Nanobody substitutions against a Methanobacteriaceae protein adenylyltransferase

The target was a protein adenylyltransferase from Methanobacteriaceae, possibly a single domain of it. Its site was mostly helical, with a stretch of strand and a short loop alongside. The binder was a 120-residue nanobody, numbered sequentially along the chain.

Target: MIDVEKVEAILGKLQHLMEKDQDILAVIIYGSYARGEEARDVDLCLVLFPDKVGKGLDKRIEYSYYDVVDVQVFQDLPIYIRPRIIREGKVIHVKDEDMLYDVAIETSKEYELYRPKYELYLDSVAK

Starting nanobody: QVQLQESGGGLVQAGGSLRLSCAASGSLIRFMSMGWYRQAPGKEREQVAGIDVFGGTNYADSVKGRFTISRDNDTVYLQMNSLKPEDTAVYYCAASNNRDLGSVGSVDYWGQGTQVTVSS

Modelled complex:
Amino acid sequence: MIDVEKVEAILGKLQHLMEKDQDILAVIIYGSYARGEEARDVDLCLVLFPDKVGKGLDKRIEYSYYDVVDVQVFQDLPIYIRPRIIREGKVIHVKDEDMLYDVAIETSKEYELYRPKYELYLDSVAK
Amino acid sequence: QVQLQESGGGLVQAGGSLRLSCAASGSLIRFMSMGWYRQAPGKEREQVAGIDVFGGTNYADSVKGRFTISRDNDTVYLQMNSLKPEDTAVYYCAASNNRDLGSVGSVDYWGQGTQVTVSS
Repeated sequence: MIDVEKVEAILGKLQHLMEKDQDILAVIIYGSYARGEEARDVDLCLVLFPDKVGKGLDKRIEYSYYDVVDVQVFQDLPIYIRPRIIREGKVIHVKDEDMLYDVAIETSKEYELYRPKYELYLDSVAK
Repeated sequence: QVQLQESGGGLVQAGGSLRLSCAASGSLIRFMSMGWYRQAPGKEREQVAGIDVFGGTNYADSVKGRFTISRDNDTVYLQMNSLKPEDTAVYYCAASNNRDLGSVGSVDYWGQGTQVTVSS
């Protein structure tokens, strides 16, 4: 169980830095902490602007200041995870709402392309 | 800051239909789950229907097959068909930053409510 006041102070500092970071389109908090459940850490997901997607590893390294905060980059995550983060997470910062919505729609489209290939794989393994 | 305003309530005979609307204003509403709750006199407020960012829906067992929730960005609708006297209640629009719209405590924003009365 994490200390909520300490974590909130850390999140405040990180959010301030992330809001100034022009590569970051949005910040989403997810996982058990975001749901108000017992948590050992806080899960943050950075959504990068589409023209900055290649910077994902650099952003994870840049924002890995605190062990209690796990930072992921949305565009680097497996496609079967990404729709869940949008659906189940809480957007705590967004620089361009229309662009974030476009990212969400493109994620849904990509997942639908993935889903038939995944189902075909499952069928081939089941034999 | 999110503000929710319901409309479309009224008096209807059993077997009839109504369509409720919830106009939402505020930032980030497009990325919130939305839903409908209802509260009859002397009863606890209960979830009726919910819809997530991608359009995934859920319904209370008592309304499945009769009610349909839908969403157009910042507006949420509840189409209520085959209404019964038991559906009489104040209906509330609700919004949450996550999918746990299954309890009153998980709701971040409430509308003021709209009365639906179904007569025999």

All structures and outcomes here came from computation, and none was measured experimentally. Each trial made substitutions in the parent sequence, meaning the best nanobody up to that point, and was compared with it.

1. Leu28Thr + Phe31Tyr + Asn97Ser was predicted to weaken binding. In the parent, Leu28 of CDR1 lay against the target's Val91, Val94 and Glu97, and Phe31 against its Val91, Glu97, Leu100 and Tyr101. Asn97 of CDR3 rested on target Lys90. The variant could not be placed reliably, so its contacts were unknown. Adding hydroxyl groups against a largely nonpolar patch may have been costly.

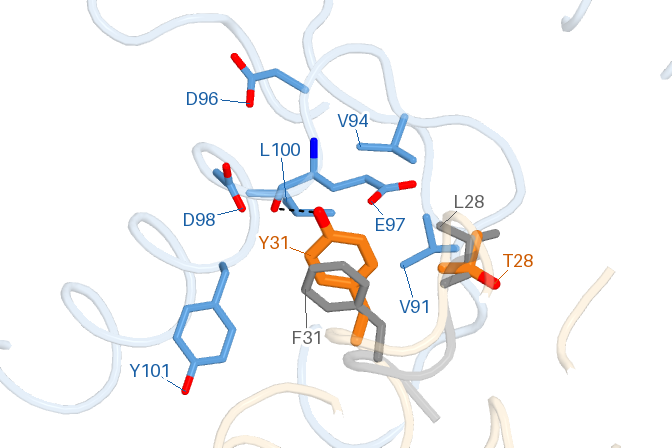
Phe31Tyr and Leu28Thr near target Val91, Val94, Glu97, Leu100 and Tyr101, with old side chains gray, new ones orange and target residues blue. Throughout, dashed lines are the polar contacts of just the one model drawn; the text goes by what most predictions agree on, which may be fewer bonds.

2. Ser27Lys + Phe54Arg + Arg99Asn gave a predicted loss, with no dependable model of the complex. Ser27 and Arg99 had only grazed the target, but Phe54 of CDR2 had nestled among the target's Pro83, Ile86, Arg87, Ala104 and Ser108. Replacing that ring with a positive charge beside target Arg87 was the likeliest problem, although it was not tested alone.

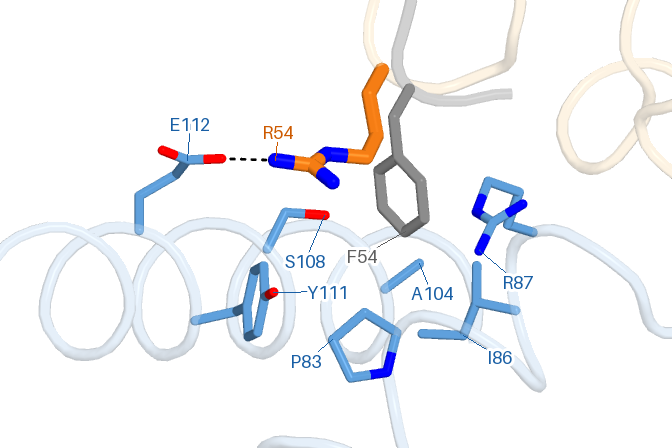
Phe54Arg among target Pro83, Ile86, Arg87, Ala104 and Ser108.

3. Phe31Arg + Phe54Val was expected to be a weaker binder. Both rings that had packed against the target's helices were gone, and the binding mode became uncertain. Arginine brought charge to the patch around target Leu100, while valine, though hydrophobic, may have been too short for the pocket between target Ile86 and Ala104.

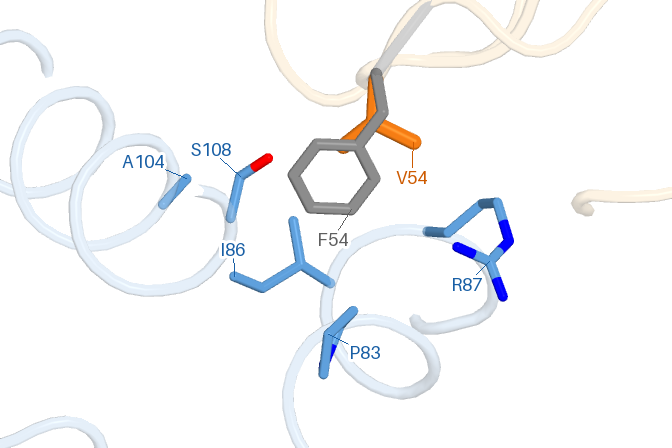
Phe54Val laid onto the parent's pose, with target Pro83, Ile86, Arg87, Ala104 and Ser108.

4. Asp52Trp + Phe54Gly + Asn98His was predicted to be damaging. Asp52 had formed a salt bridge with target Arg87, which tryptophan cannot do, and glycine left no side chain for the Phe54 pocket. Asn98 had merely brushed target Ala34 and Glu88. No credible pose emerged, but the CDR2 changes seemed the more probable cause.

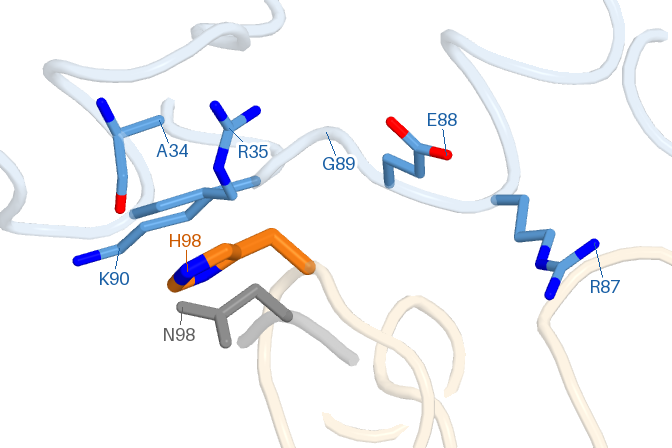
Asn98His near target Ala34, Arg35, Glu88 and Lys90.

5. Phe31Leu + Ser33Arg + Asn98Gly produced a large predicted gain and became the parent sequence. Leu31 kept the packing on target Leu100 and Tyr101 but gave up Val91 and Glu97. Where Ser33 had made no lasting contact, the longer Arg33 hydrogen-bonded to the backbone of target Arg87. Gly98 lightly touched target Glu88, Gly89 and Lys90. Elsewhere, Ser27 gained a hydrogen bond to target Glu97, and Asn97 one to the backbone of target Val91. Smaller residues at 31 and 98 may have let the loops settle closer, but the credit belonged to the set.

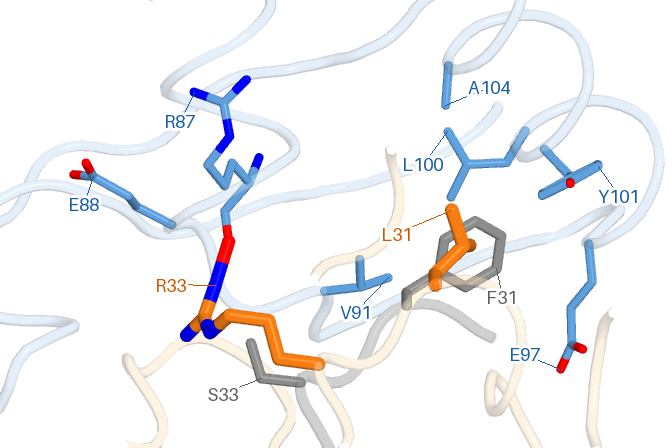
Phe31Leu and Ser33Arg with target Arg87, Glu88, Val91, Leu100 and Tyr101.

6. Met34Leu + Arg99Tyr + Gly105Ser was predicted to be tolerated, with no clear change, and the parent was kept. Arg99 had skimmed target Ala34, Arg35 and Glu88, whereas Tyr99 packed against Arg35 and Glu88 and hydrogen-bonded to the Arg35 backbone. However, the binder's Asn97 lost its packing on target Lys90, which may have offset this. Positions 34 and 105 made no consistent contact before or after.

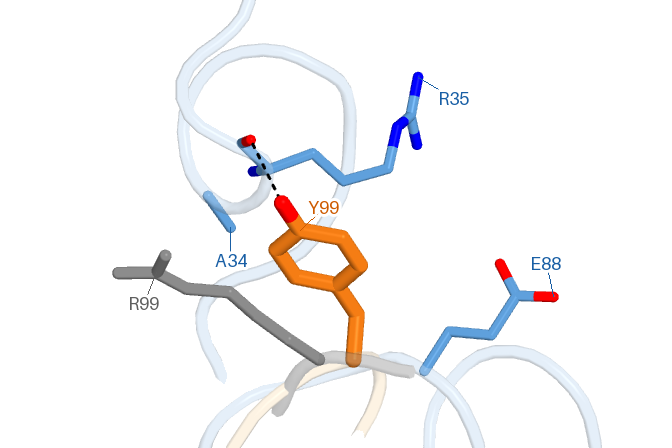
Arg99Tyr beside target Ala34, Arg35 and Glu88.

7. Phe54Gln + Arg99Asp was predicted to weaken binding greatly, and the complex could not be modelled with confidence. Glutamine offered a polar amide to the pocket that had held the Phe54 ring. Aspartate reversed the charge at 99, which could suit target Arg35 but repel target Glu88. Given the light contact at 99, the lost ring was the stronger suspect.

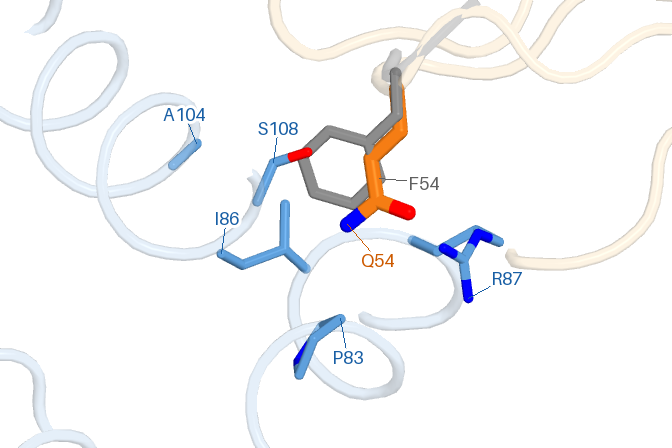
Phe54Gln superimposed on the parent's pose, with target Pro83, Ile86, Arg87, Ala104 and Ser108.

8. Met34Leu + Ser96Ala + Asp100Leu was predicted to be advantageous and was carried forward. None of these positions touched the target consistently, before or after, so the contacts did not explain the gain. Altered internal packing or CDR3 shape was one possibility.

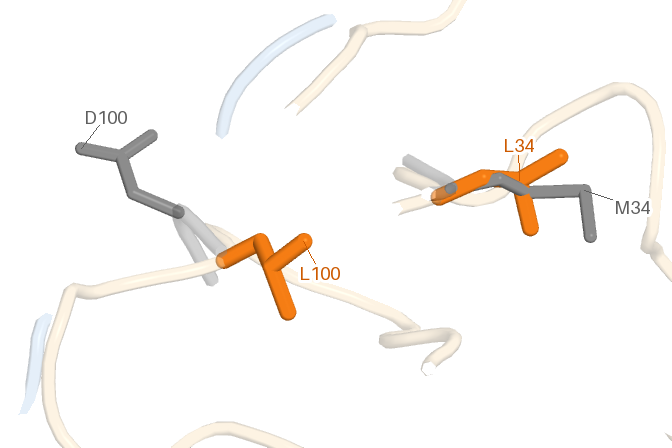
Asp100Leu and Met34Leu, with no target residue close enough to be drawn.

9. Leu31Ile + Asp52Asn + Gly98Tyr was expected to be a much weaker binder. Asparagine lacked the charge with which Asp52 had paired with target Arg87. Isoleucine changed the branching of the side chain against target Leu100 and Tyr101, and tyrosine added bulk where Gly98 had skirted target Glu88, Gly89 and Lys90. Without a trustworthy pose, these possible costs could not be separated.

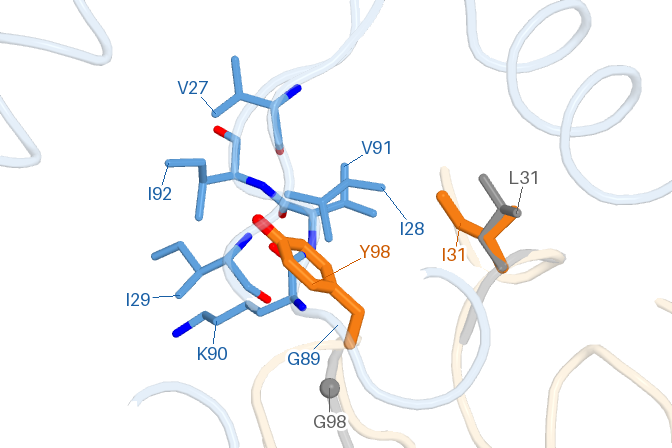
Gly98Tyr and Leu31Ile overlaid on the parent's pose, with target Gly89, Lys90, Val91 and Ile92.

10. Leu28Pro + Phe54Leu + Gly98Ala brought a large predicted loss. Leu28 had packed on target Val91, Val94 and Glu97 and made a backbone hydrogen bond to Glu97. Proline, which has no backbone NH, kept only the packing on Glu97. Leu54 reached the same pocket residues as Phe54, and Ala98 just brushed target Gly89. New packing of Leu31 on target Glu97 and Val53 on target Ile86 did not compensate. The clearest damage was at 28, though leucine may also have filled the pocket less well.

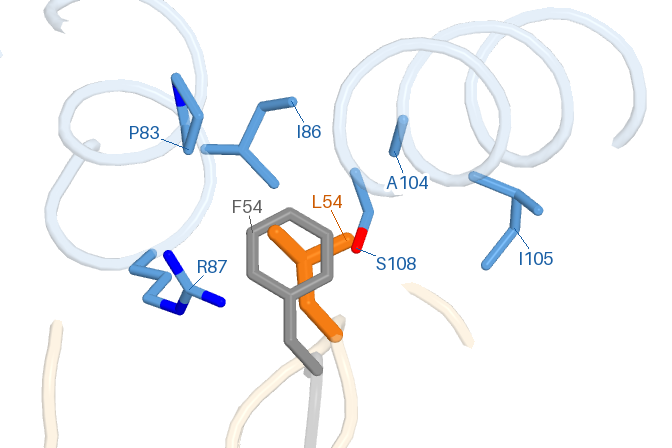
Phe54Leu among target Pro83, Ile86, Arg87, Ala104 and Ser108.

11. Asp52Tyr + Arg99Ser was predicted to be very damaging. Tyr52 still lay against target Arg87, but the salt bridge was gone. Arg99 had packed on target Glu88, close to the like charge of target Arg35, while Ser99 made a backbone-to-backbone hydrogen bond with Glu88. The nanobody shifted, and Phe54 lost its hold on target Pro83, Ile86 and Arg87. This suggested that a small acid at 52 helped keep the neighboring ring seated.

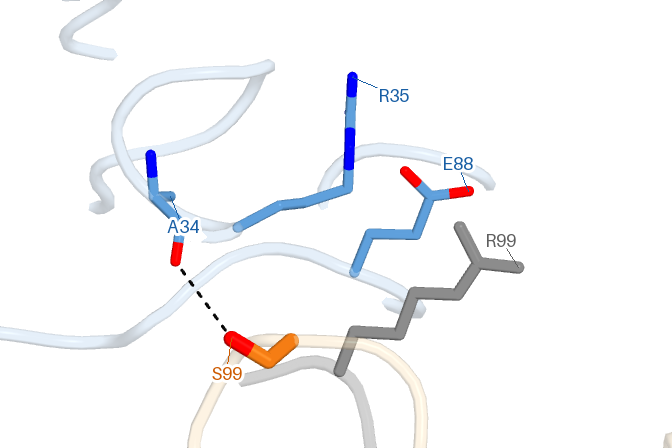
Arg99Ser near target Ala34, Arg35 and Glu88.

12. Ser27Asn + Arg33Lys + Asp52Asn led to a steep predicted loss and no settled binding mode, although each substitution looked conservative. Ser27 had hydrogen-bonded to target Glu97. Arg33 had packed on target Arg87 and hydrogen-bonded to the backbone of both Ile86 and Arg87, an arrangement that lysine's single amino group might not reproduce. Asn52 again removed the salt bridge's negative charge.

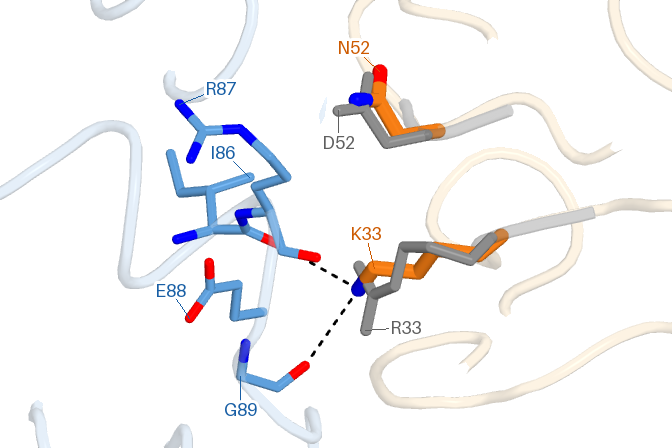
Arg33Lys and Asp52Asn with target Ile86, Arg87, Glu88 and Gly89.

13. Val53Asp + Arg99Lys was predicted to weaken binding sharply, leaving the nanobody's placement unresolved. Val53 had only grazed target Ile86, but aspartate put a charge beside that hydrophobic residue and next to the binder's own Asp52. Lysine retained the positive charge near target Arg35. The change at 53 seemed more disruptive, though the parent's slight contact there hardly explained so large an effect.

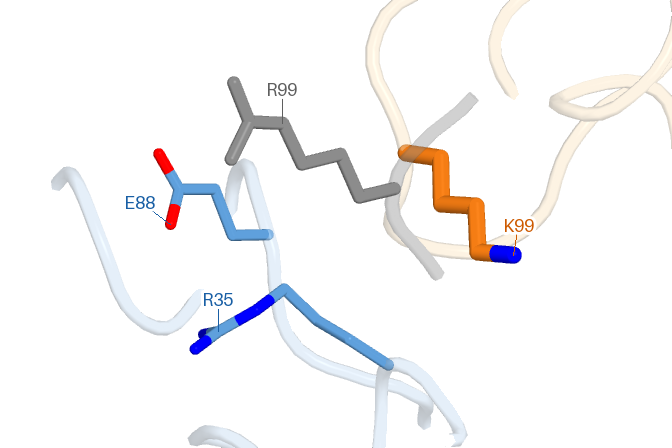
Arg99Lys next to target Arg35 and Glu88.

14. Ser27Leu + Leu31Tyr was expected to bind far more weakly, and no reliable pose was found. Leucine could not replace the hydrogen bond from Ser27's hydroxyl to target Glu97. Tyrosine put a larger, partly polar side chain where Leu31 had fitted against target Leu100 and Tyr101. As in trial 1, Tyr31 came with other changes, so its own effect remained uncertain.

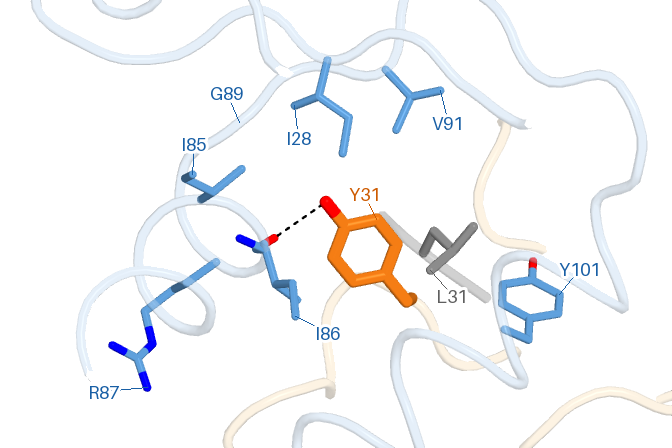
Leu31Tyr near target Ile86, Arg87, Val91 and Tyr101.

15. Arg99Tyr + Leu101Asp was predicted to strengthen binding and was kept. Tyr99 removed the positive charge near target Arg35, packed on both Arg35 and Glu88, and made a backbone-to-backbone hydrogen bond with Glu88. A neutral ring plausibly suited the long side chains of this oppositely charged pair. Unlike in trial 6, Asn97 kept its packing on target Lys90. Binder position 101 had no steady target contact either way, but an indirect contribution from Asp101 could not be excluded.

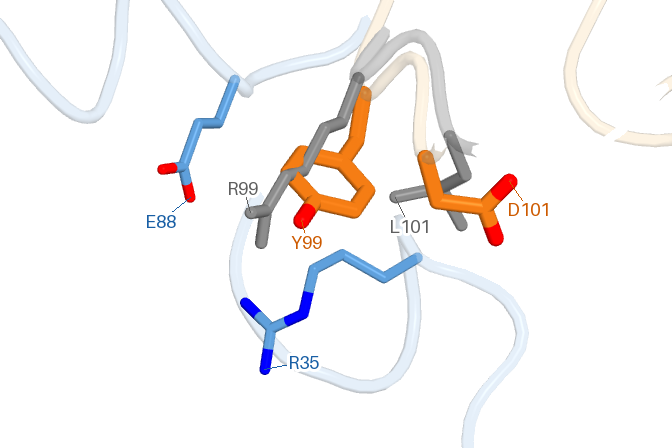
Arg99Tyr and Leu101Asp, with target Arg35 and Glu88.

The best design overall came from trial 15 and carried Phe31Leu + Ser33Arg + Met34Leu + Ser96Ala + Asn98Gly + Arg99Tyr + Asp100Leu + Leu101Asp. It was expected to be a much stronger binder than the starting nanobody, although its modelled interface was only moderately confident.

Final nanobody: QVQLQESGGGLVQAGGSLRLSCAASGSLIRLMRLGWYRQAPGKEREQVAGIDVFGGTNYADSVKGRFTISRDNDTVYLQMNSLKPEDTAVYYCAAANGYLDGSVGSVDYWGQGTQVTVSS

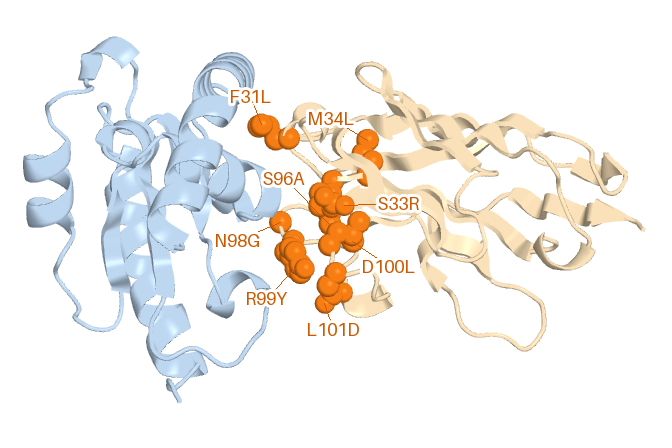
The whole final complex, with the target pale blue, the binder pale orange and side chains that differ from the start as orange spheres.

For this target, the predictions favored an aromatic Phe54 in the pocket around target Ile86 and Ala104, with an acidic Asp52 paired to target Arg87. In CDR1, they favored hydrophobic Leu28 on target Val91 and Leu31 on target Leu100 and Tyr101. Ser27's hydroxyl and Leu28's backbone bonded to target Glu97, while Arg30, never varied, formed a salt bridge with target Asp98. Arg33 arrived with the large gain, but its backbone hydrogen bonds were not among the final model's steady contacts. In CDR3, the preference was for Asn97 against target Lys90 and the Val91 backbone, a tiny Gly98, and a neutral aromatic Tyr99 across target Arg35 and Glu88.

The predictions disfavored designs that replaced Phe54, removed the charge at 52, added charge at 53, or placed proline or threonine at 28, tyrosine or arginine at 31, or bulk at 98. Because substitutions always came in groups, these preferences were inferences, best supported at the repeatedly varied positions 52 and 54.